# Minibinder designs against a PqqD family protein

The target is a PqqD family protein from Bacteroidota, possibly a single domain of it.

Target sequence: MNNMKNFTISNKGVAFENFIDEIVVVNLPIGYYYSLKGSARALFLHIVNGSNREILSKFIVSNFEVTMEDAVSAAEDFITKLDGHNLLVETMNVEDIIPNEMIERTPFDIPTIEIYDDMKELLSLDPIHDVDSVQGWPLKK

Starting binder: QEDFEFLFLARDFNGDDPEDFRRLLQIIAENPEAMRFFLRSIRLYRRRGKPFTPDLFAEFLERFFEYFVLENQ

Backbone model:
């Protein structure tokens, strides 16, 4: 496995809006949407500009009161969650983090992603096997 | 072009037909302004503690339709 791959947020049916206190993400192909707050919001915004495991870990240490060891673990967990939902794609463009001691580090909350699948449930209100003569999505017309 | 199809679907949307829902999502995915409105509506409903149900989706569509009708006047 190539742990040095650079990535950013997918644009293949994935969209997001950065609100003042959260990011809302929609993943239309699978009918999921997400809310990211606090550290998760900050990490997501950083990844929008292109990142990798090492750069994200540096970003975490530079902005939050956390050890590098814990930052590496949090970065890996966060990347794994995003990748598991097909929210990441490869990119060639990343910028390394240059240490800036003028940045005031803040307390670190474990990055969490609130995951909602009730829009997928809406798509299931009329399941395909209730109408067996209608084969598969989205062949209807 | 896509704006015409969007307005047509929004006016004739049938909440009991999953194909209309899928077509609307496809149109939203292809229109950045519609996507922005959709994301803001999702945030609004979540903050009010409302799950994304068929009734809430119908409410979203009415607001979405009003937004585009007003923009085209």
């Amino acid at each position: 496995m190539n742990n040095m791959k650079n990535f950013t947020i997918s644009n293949k049916g994935v969209a997001f809006e950065n609100f003042i206190d959260e990011i809302v993400v929609v993943n239309l192909p699978i009918g999921y949407y997400y809310s990211l707050k606090g550290s998760a919001r900050a990490l997501f915004l950083h990844i929008v500009n292109g990142s990798n495991r090492e750069i994200l870990s540096k970003f975490i240490v530079s902005n939050f009161e956390v050890t590098m060891e814990d930052a590496v673990s949090a970065a890996e967990d966060f990347i794994t969650k995003l990748d598991g939902h097909n929210l990441l794609v490869e990119t060639m463009n990343v910028e390394d983090i240059i240490p800036n001691e003028m940045i005031e580090r803040t307390p670190f909350d474990i990055p969490t992603i609130e995951i909602y699948d009730d829009m997928k449930e809406l798509l299931s209100l009329d399941p395909i096997h209730d109408v067996d003569s209608v084969q598969g999505w989205p062949l209807k017309k | 072009q896509e704006d015409f199809e969007f307005l047509f679907l929004a006016r004739d949307f049938n909440g009991d037909d999953p194909e209309d829902f899928r077509r609307l999502l496809q149109i939203i995915a292809e229109n950045p302004e519609a996507m922005r409105f959709f994301l803001r509506s999702i945030r609004l409903y979540r903050r009010r503690g409302k799950p994304f149900t068929p009734d809430l989706f119908a409410e979203f569509l009415e607001r979405f339709f009003e937004y585009f009708v007003l923009e085209n006047q």

All structures and outcomes here are computed predictions, not laboratory measurements.

## Design 1

How does the starting binder fare with D20→N/F21→E/F52→Y?

Result: It becomes a poorer predicted binder, so the start remains the current lead. F21, in the binder's second helix, rests on target L122, which glutamate hardly reaches. Loop residue 52 keeps its backbone hydrogen bond to target D118, and position 20 makes no lasting contact either way. Putting a charge against leucine is a plausible cost, though the pose also shifts.

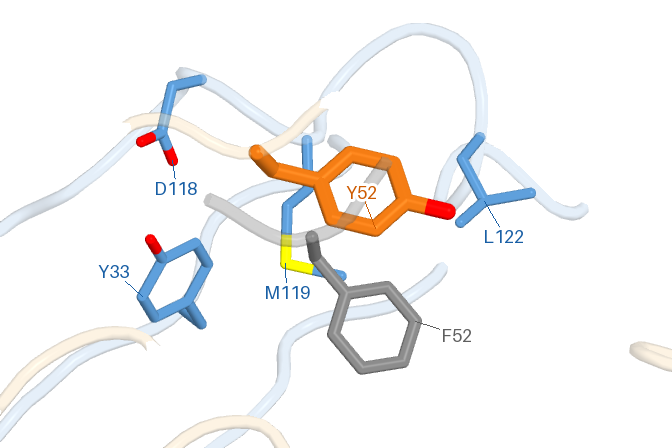
F52→Y beside target Y33, D118, M119 and L122, with the old side chain gray, the new one orange and target residues blue. Only one of the repeated predictions is pictured each time, with dashes for its possible hydrogen bonds; the text follows the consensus of the predictions, so the two can differ.

## Design 2

What follows from R22→E/I42→V/P54→W?

Result: Predicted affinity is lower. In the third helix, valine retains I42's contacts with target V24 and Y33; in the fourth, tryptophan meets target L122 as proline does. However, the binder moves, its F52 leaves that leucine, and position 22 loses a faint touch on target L123. No single cause stands out.

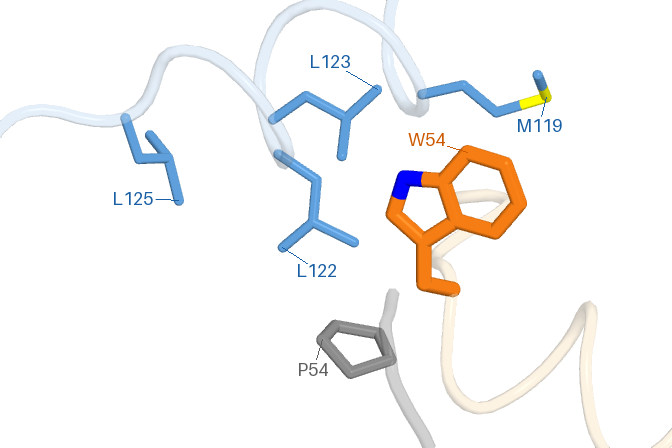
P54→W with target M119, L122, L123 and L125.

## Design 3

Where does R22→Q/R43→Y/R47→Y rank against the current lead?

Result: It ranks lower. Both third-helix arginines form salt bridges with target D21 and E22, which neutral tyrosine cannot do, although binder Y43 still lies against target F19, E22 and V24. As the pose moves, binder F52 also loses its hold on target D118 and L122. Removing both positive charges from an acidic patch may contribute.

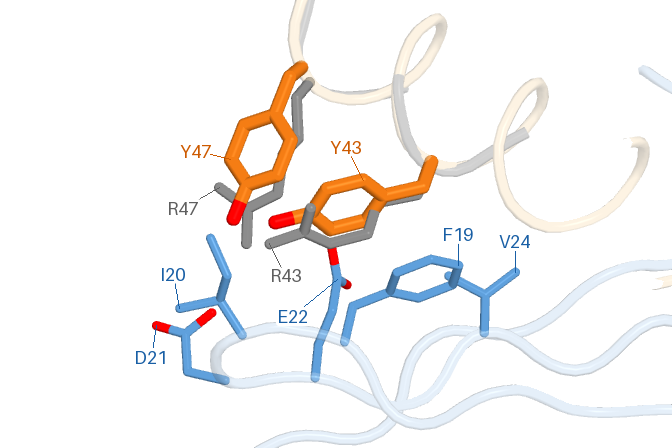
R43→Y/R47→Y near target F19, D21, E22 and V24.

## Design 4

What does the calculation make of P18→K/M35→Y/F52→N?

Result: The design is strongly disfavored, with no reliable bound structure. In the current lead, binder M35 lies on target A15 and V26, F52 covers target M119 and L122, and P18 has no stable partner. A rigid ring may fit poorly where methionine bends, and asparagine offers little nonpolar surface, but these effects cannot be separated.

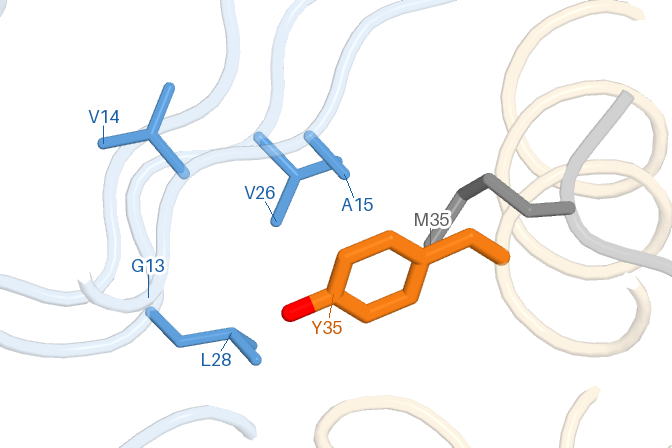
M35→Y among target G13, A15, V26 and L28.

## Design 5

How does L25→Y/R40→I/R43→V affect the binder?

Result: It is expected to reduce affinity sharply, and the model cannot place the binder with confidence. In the current lead, R40 pairs with target E17 and R43 with target D21 and E22, while both lean on target F19. Short, branched side chains lack that charge and reach, and suit helices less well. Binder L25 only grazes target L28, so tyrosine's role is unclear.

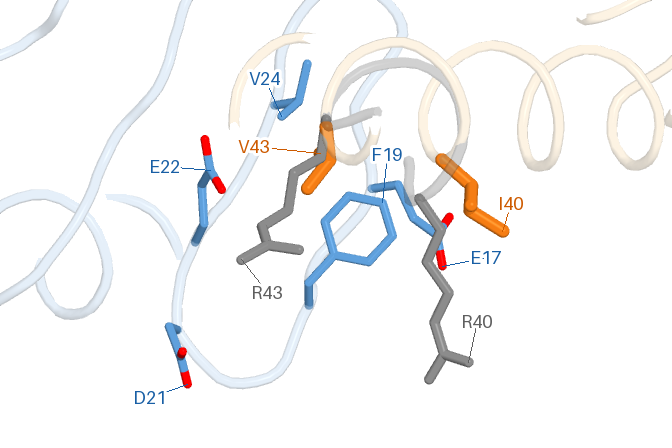
R40→I/R43→V facing target E17, F19, D21, E22 and V24.

## Design 6

What happens with R22→I/L39→Y/R40→A?

Result: This is a much poorer predicted binder, lacking a dependable pose. The current lead's L39 nestles against target strand residues A15, F16, E17, V24 and V26, where a larger, polar-tipped ring may not fit. Alanine also removes binder R40's ability to pair with target E17, so position 39 cannot take all the blame.

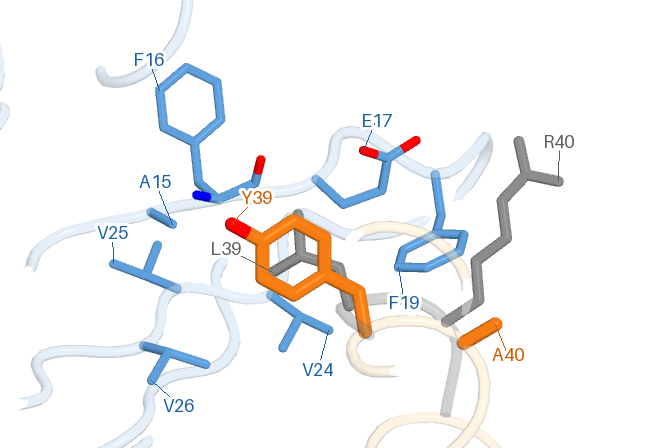
L39→Y/R40→A with target A15, E17, F19, V24 and V26.

## Design 7

How does R36→A/R43→Y/F52→Y compare?

Result: Predicted affinity is essentially unchanged, and the current lead stays. Binder position 36 only brushes target E17 before and after. In a shifted pose, Y43 keeps arginine's packing and replaces its salt bridges with a hydrogen bond to target D21, while Y52 trades target L122 for Y33. Both tyrosines appear tolerable here, suggesting that neither alone explains the setbacks in designs 1 and 3.

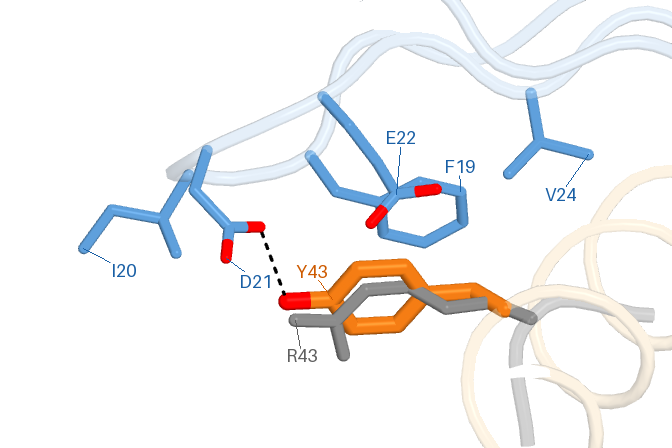
R43→Y beside target F19, D21, E22 and V24.

## Design 8

What is the effect of R22→M/M35→H/F52→Y?

Result: The design ranks far lower, and no trustworthy pose emerges. Because design 7 accommodates Y52, suspicion falls on the other replacements. Binder R22 scarcely reaches target L123, whereas M35 sits on nonpolar target A15 and V26, an unpromising setting for polar histidine. Design 4 fits this inference without proving it.

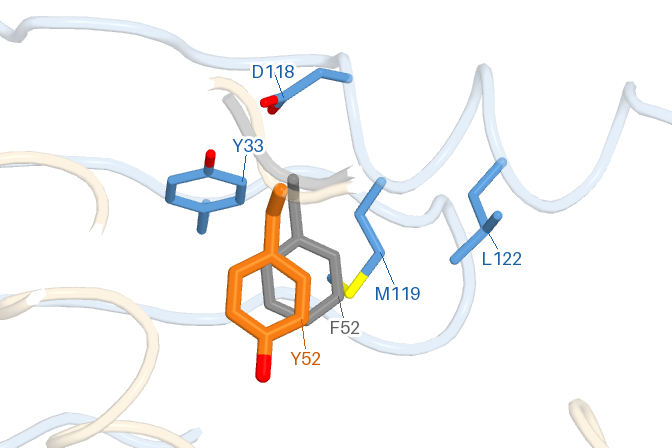
F52→Y near target Y33, D118, M119 and L122, with the variant overlaid on the earlier design's pose.

## Design 9

What comes of A29→G/T53→G/P54→K?

Result: Predicted affinity is higher, and this design becomes the current lead. Local contacts hardly change: binder position 29 skims target L28, 53 skims target L122, and 54 still rests on L122. The binder settles differently, bringing its R22 against target L123 and its P51 against target D118. Added flexibility where the loop enters the fourth helix may permit this, though no replacement is tested alone.

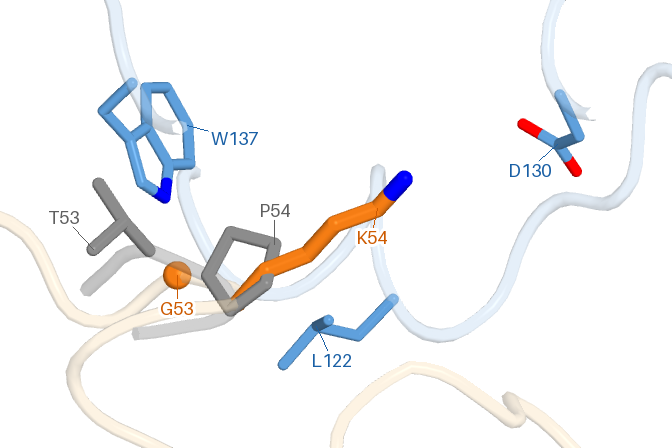
T53→G/P54→K with target L122, D130 and W137, the earlier binder superimposed on the variant's pose.

## Design 10

Starting from design 9, what does R22→Y/G29→L/F38→M do?

Result: The calculation heavily disfavors it. Binder R22 packs against target L123 and hydrogen bonds to its backbone; tyrosine meets target W137 instead. Methionine gives up F38's packing on target V26 and M119, and binder F21 loses M119 too. Binder L29 gains contact with target G13 and L28, but this apparently cannot offset the weakened hydrophobic cluster.

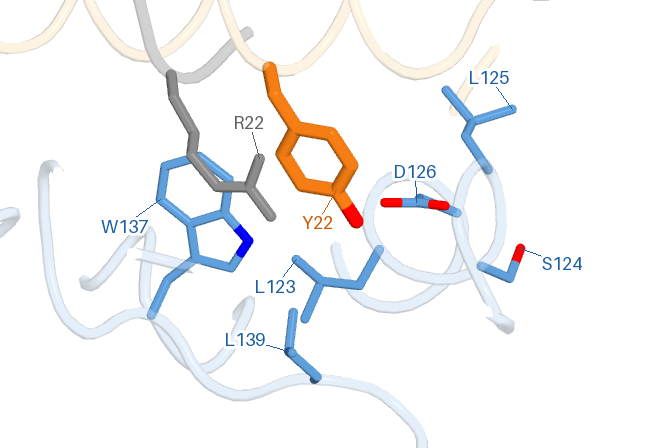
R22→Y near target L123, L125 and W137.

## Design 11

How does the current lead respond to F21→Y/R43→L/K54→L?

Result: Its predicted affinity drops. Binder F21 contacts target M119, L122 and L123, but tyrosine keeps only L122, perhaps because its hydroxyl suits this oily patch poorly. Binder L43 preserves packing without the salt bridges, and L54 has no consistent partner. The shifted pose also sheds contacts with target L28 and D118.

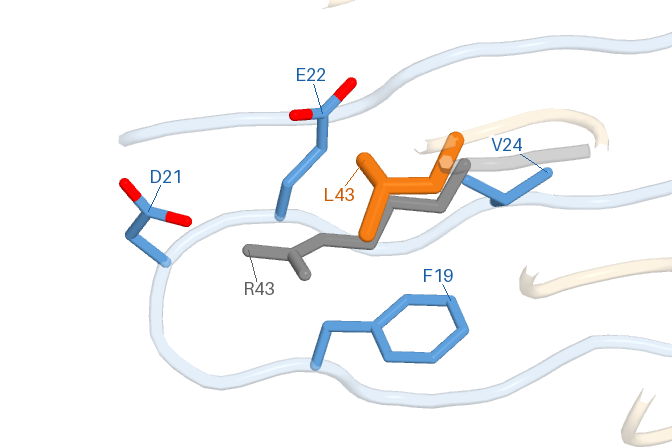
R43→L with target F19, D21, E22 and V24.

## Design 12

What is predicted for R43→L/G53→F/F57→Y?

Result: This design ranks below the current lead. Binder F53 gains packing on target M119 and L122, but Y57 loses phenylalanine's contact with L122, and L43 cannot pair with target D21 or E22. The second helix also loses contacts with target M119, L123 and L125. The added loop contact may come at the expense of the overall fit.

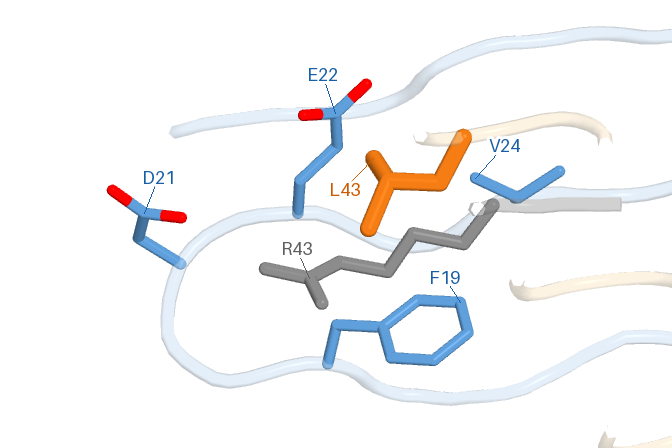
R43→L alongside target F19, D21, E22 and V24.

## Design 13

Where does R47→Y/P51→R/K54→F leave the binder?

Result: It is a poorer predicted binder. Its R51 adds a salt bridge to target D118, while position 47 exchanges its bridge to target D21 for a hydrogen bond. F54 barely reaches target L122, lysine's packing partner. Elsewhere, binder F21 loses target M119, I42 loses target V24, and R46 loses its bridge to target E114. These losses seem to outweigh the new charge pair.

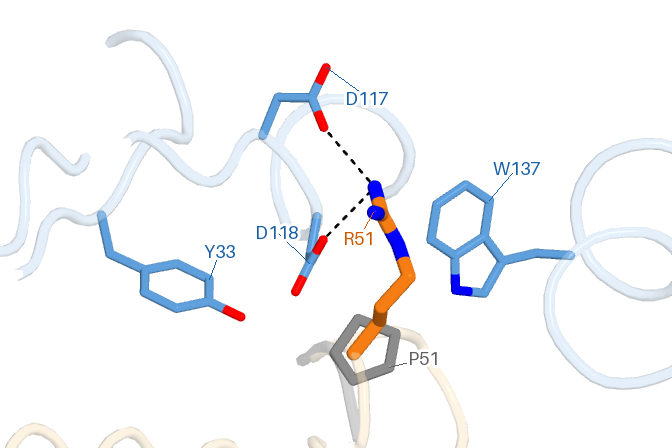
P51→R near target Y33, D117, D118 and W137.

## Design 14

How does F21→W/L39→N/R43→P fare?

Result: A large loss of affinity is expected, and the binder has no convincing placement. Asparagine puts a polar group where binder L39 meets target A15, V24 and V26. Proline removes R43's charge and probably distorts the third helix. Tryptophan may also crowd F21's site on target M119, L122 and L123. Any of these could contribute.

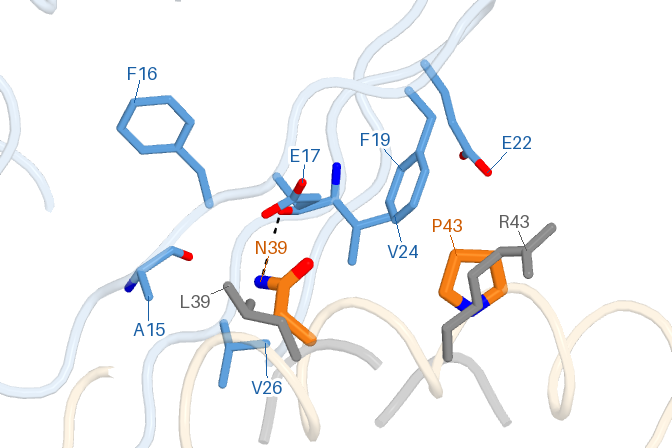
L39→N/R43→P opposite target A15, F19, E22, V24 and V26.

## Design 15

What does F21→I/F52→M/R63→E bring?

Result: It is expected to enhance affinity, and the design becomes the current lead. In a shifted pose, binder I21 leaves target M119, L122 and L123 for L125, joined by R22. M52 lies on target Y33, D118 and M119, without F52's backbone hydrogen bond to Y33. Binder F38 moves from target M119 to L123, and L56 picks up M119. Position 63 has no lasting contact before or after. Nonpolar repacking may explain the gain, but the credit belongs to the set.

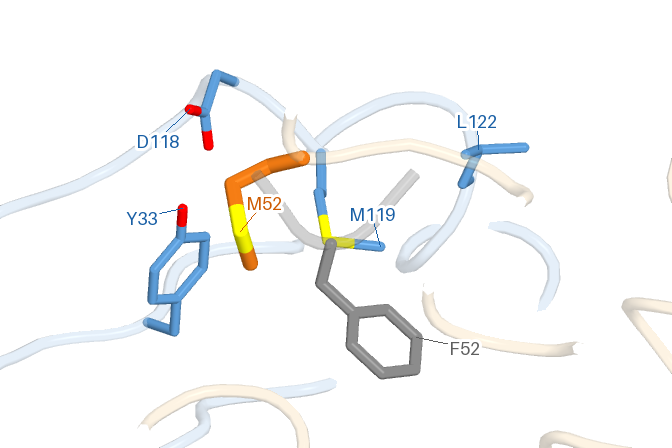
F52→M with target Y33, D118, M119 and L122.

## Design 16

Starting from design 15, what is the outcome of E19→A/I42→L/R47→E?

Result: Predicted affinity is much lower. Binder R47's salt bridge to target D21 gives way to a glutamate near target E22, where repulsion is likely. Binder L42 keeps target Y33 but swaps V24 for V26, and position 19 remains without a steady partner. The pose moves, pulling binder I21 and R22 off target L125. Charge reversal is a likely, though unisolated, cause.

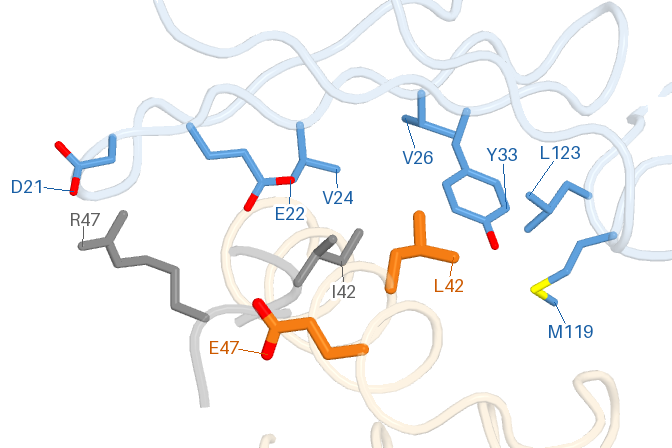
I42→L/R47→E near target D21, E22, V24, V26 and Y33.

## The resulting binder

Design 15 is the best overall, a far better predicted binder than the start, with a confidently modelled interface. It carries A29→G/T53→G/P54→K from design 9 together with F21→I/F52→M/R63→E.

Final binder: QEDFEFLFLARDFNGDDPEDIRRLLQIIGENPEAMRFFLRSIRLYRRRGKPMGKDLFAEFLEEFFEYFVLENQ

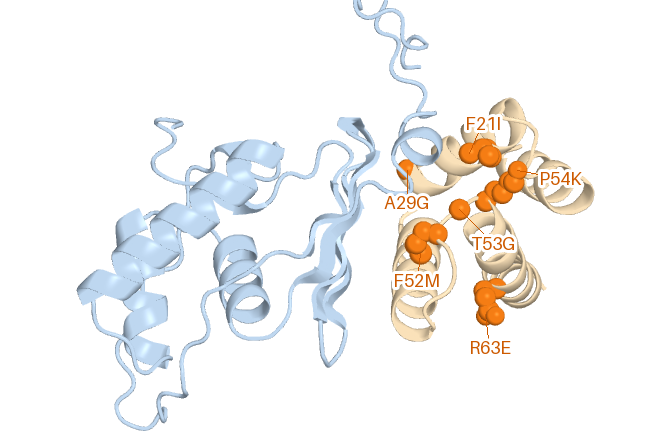
The final complex, with the target pale blue, the binder pale orange and side chains that differ from the start as orange spheres.

## What this target wants

The predictions favor a third helix that lays nonpolar side chains on the target's strands: binder M35 on target A15 and V26, L39 at the center, and I42 on target V24 and Y33. They also favor arginines facing target acids, with binder R43 at D21 and E22, R47 at D21 and R46 at D118. Tyrosine can serve at 43 in at least one combination.

The target's M119, L122, L123 and L125 call for mostly hydrophobic partners, supplied by binder P18, I21, L25, F38, M52, L56 and F57, with R22 also lying against target L125. Glycines at binder positions 29 and 53 and lysine at 54 are favored as a group.

Since replacements always come in sets, the cautions are inferences. The predictions argue against rings or polar groups at binder positions 35 and 39, charged or bulkier residues at 21, large hydrophobic residues at 54, proline within the third helix, loss of arginine at 40 and negative charge at 47.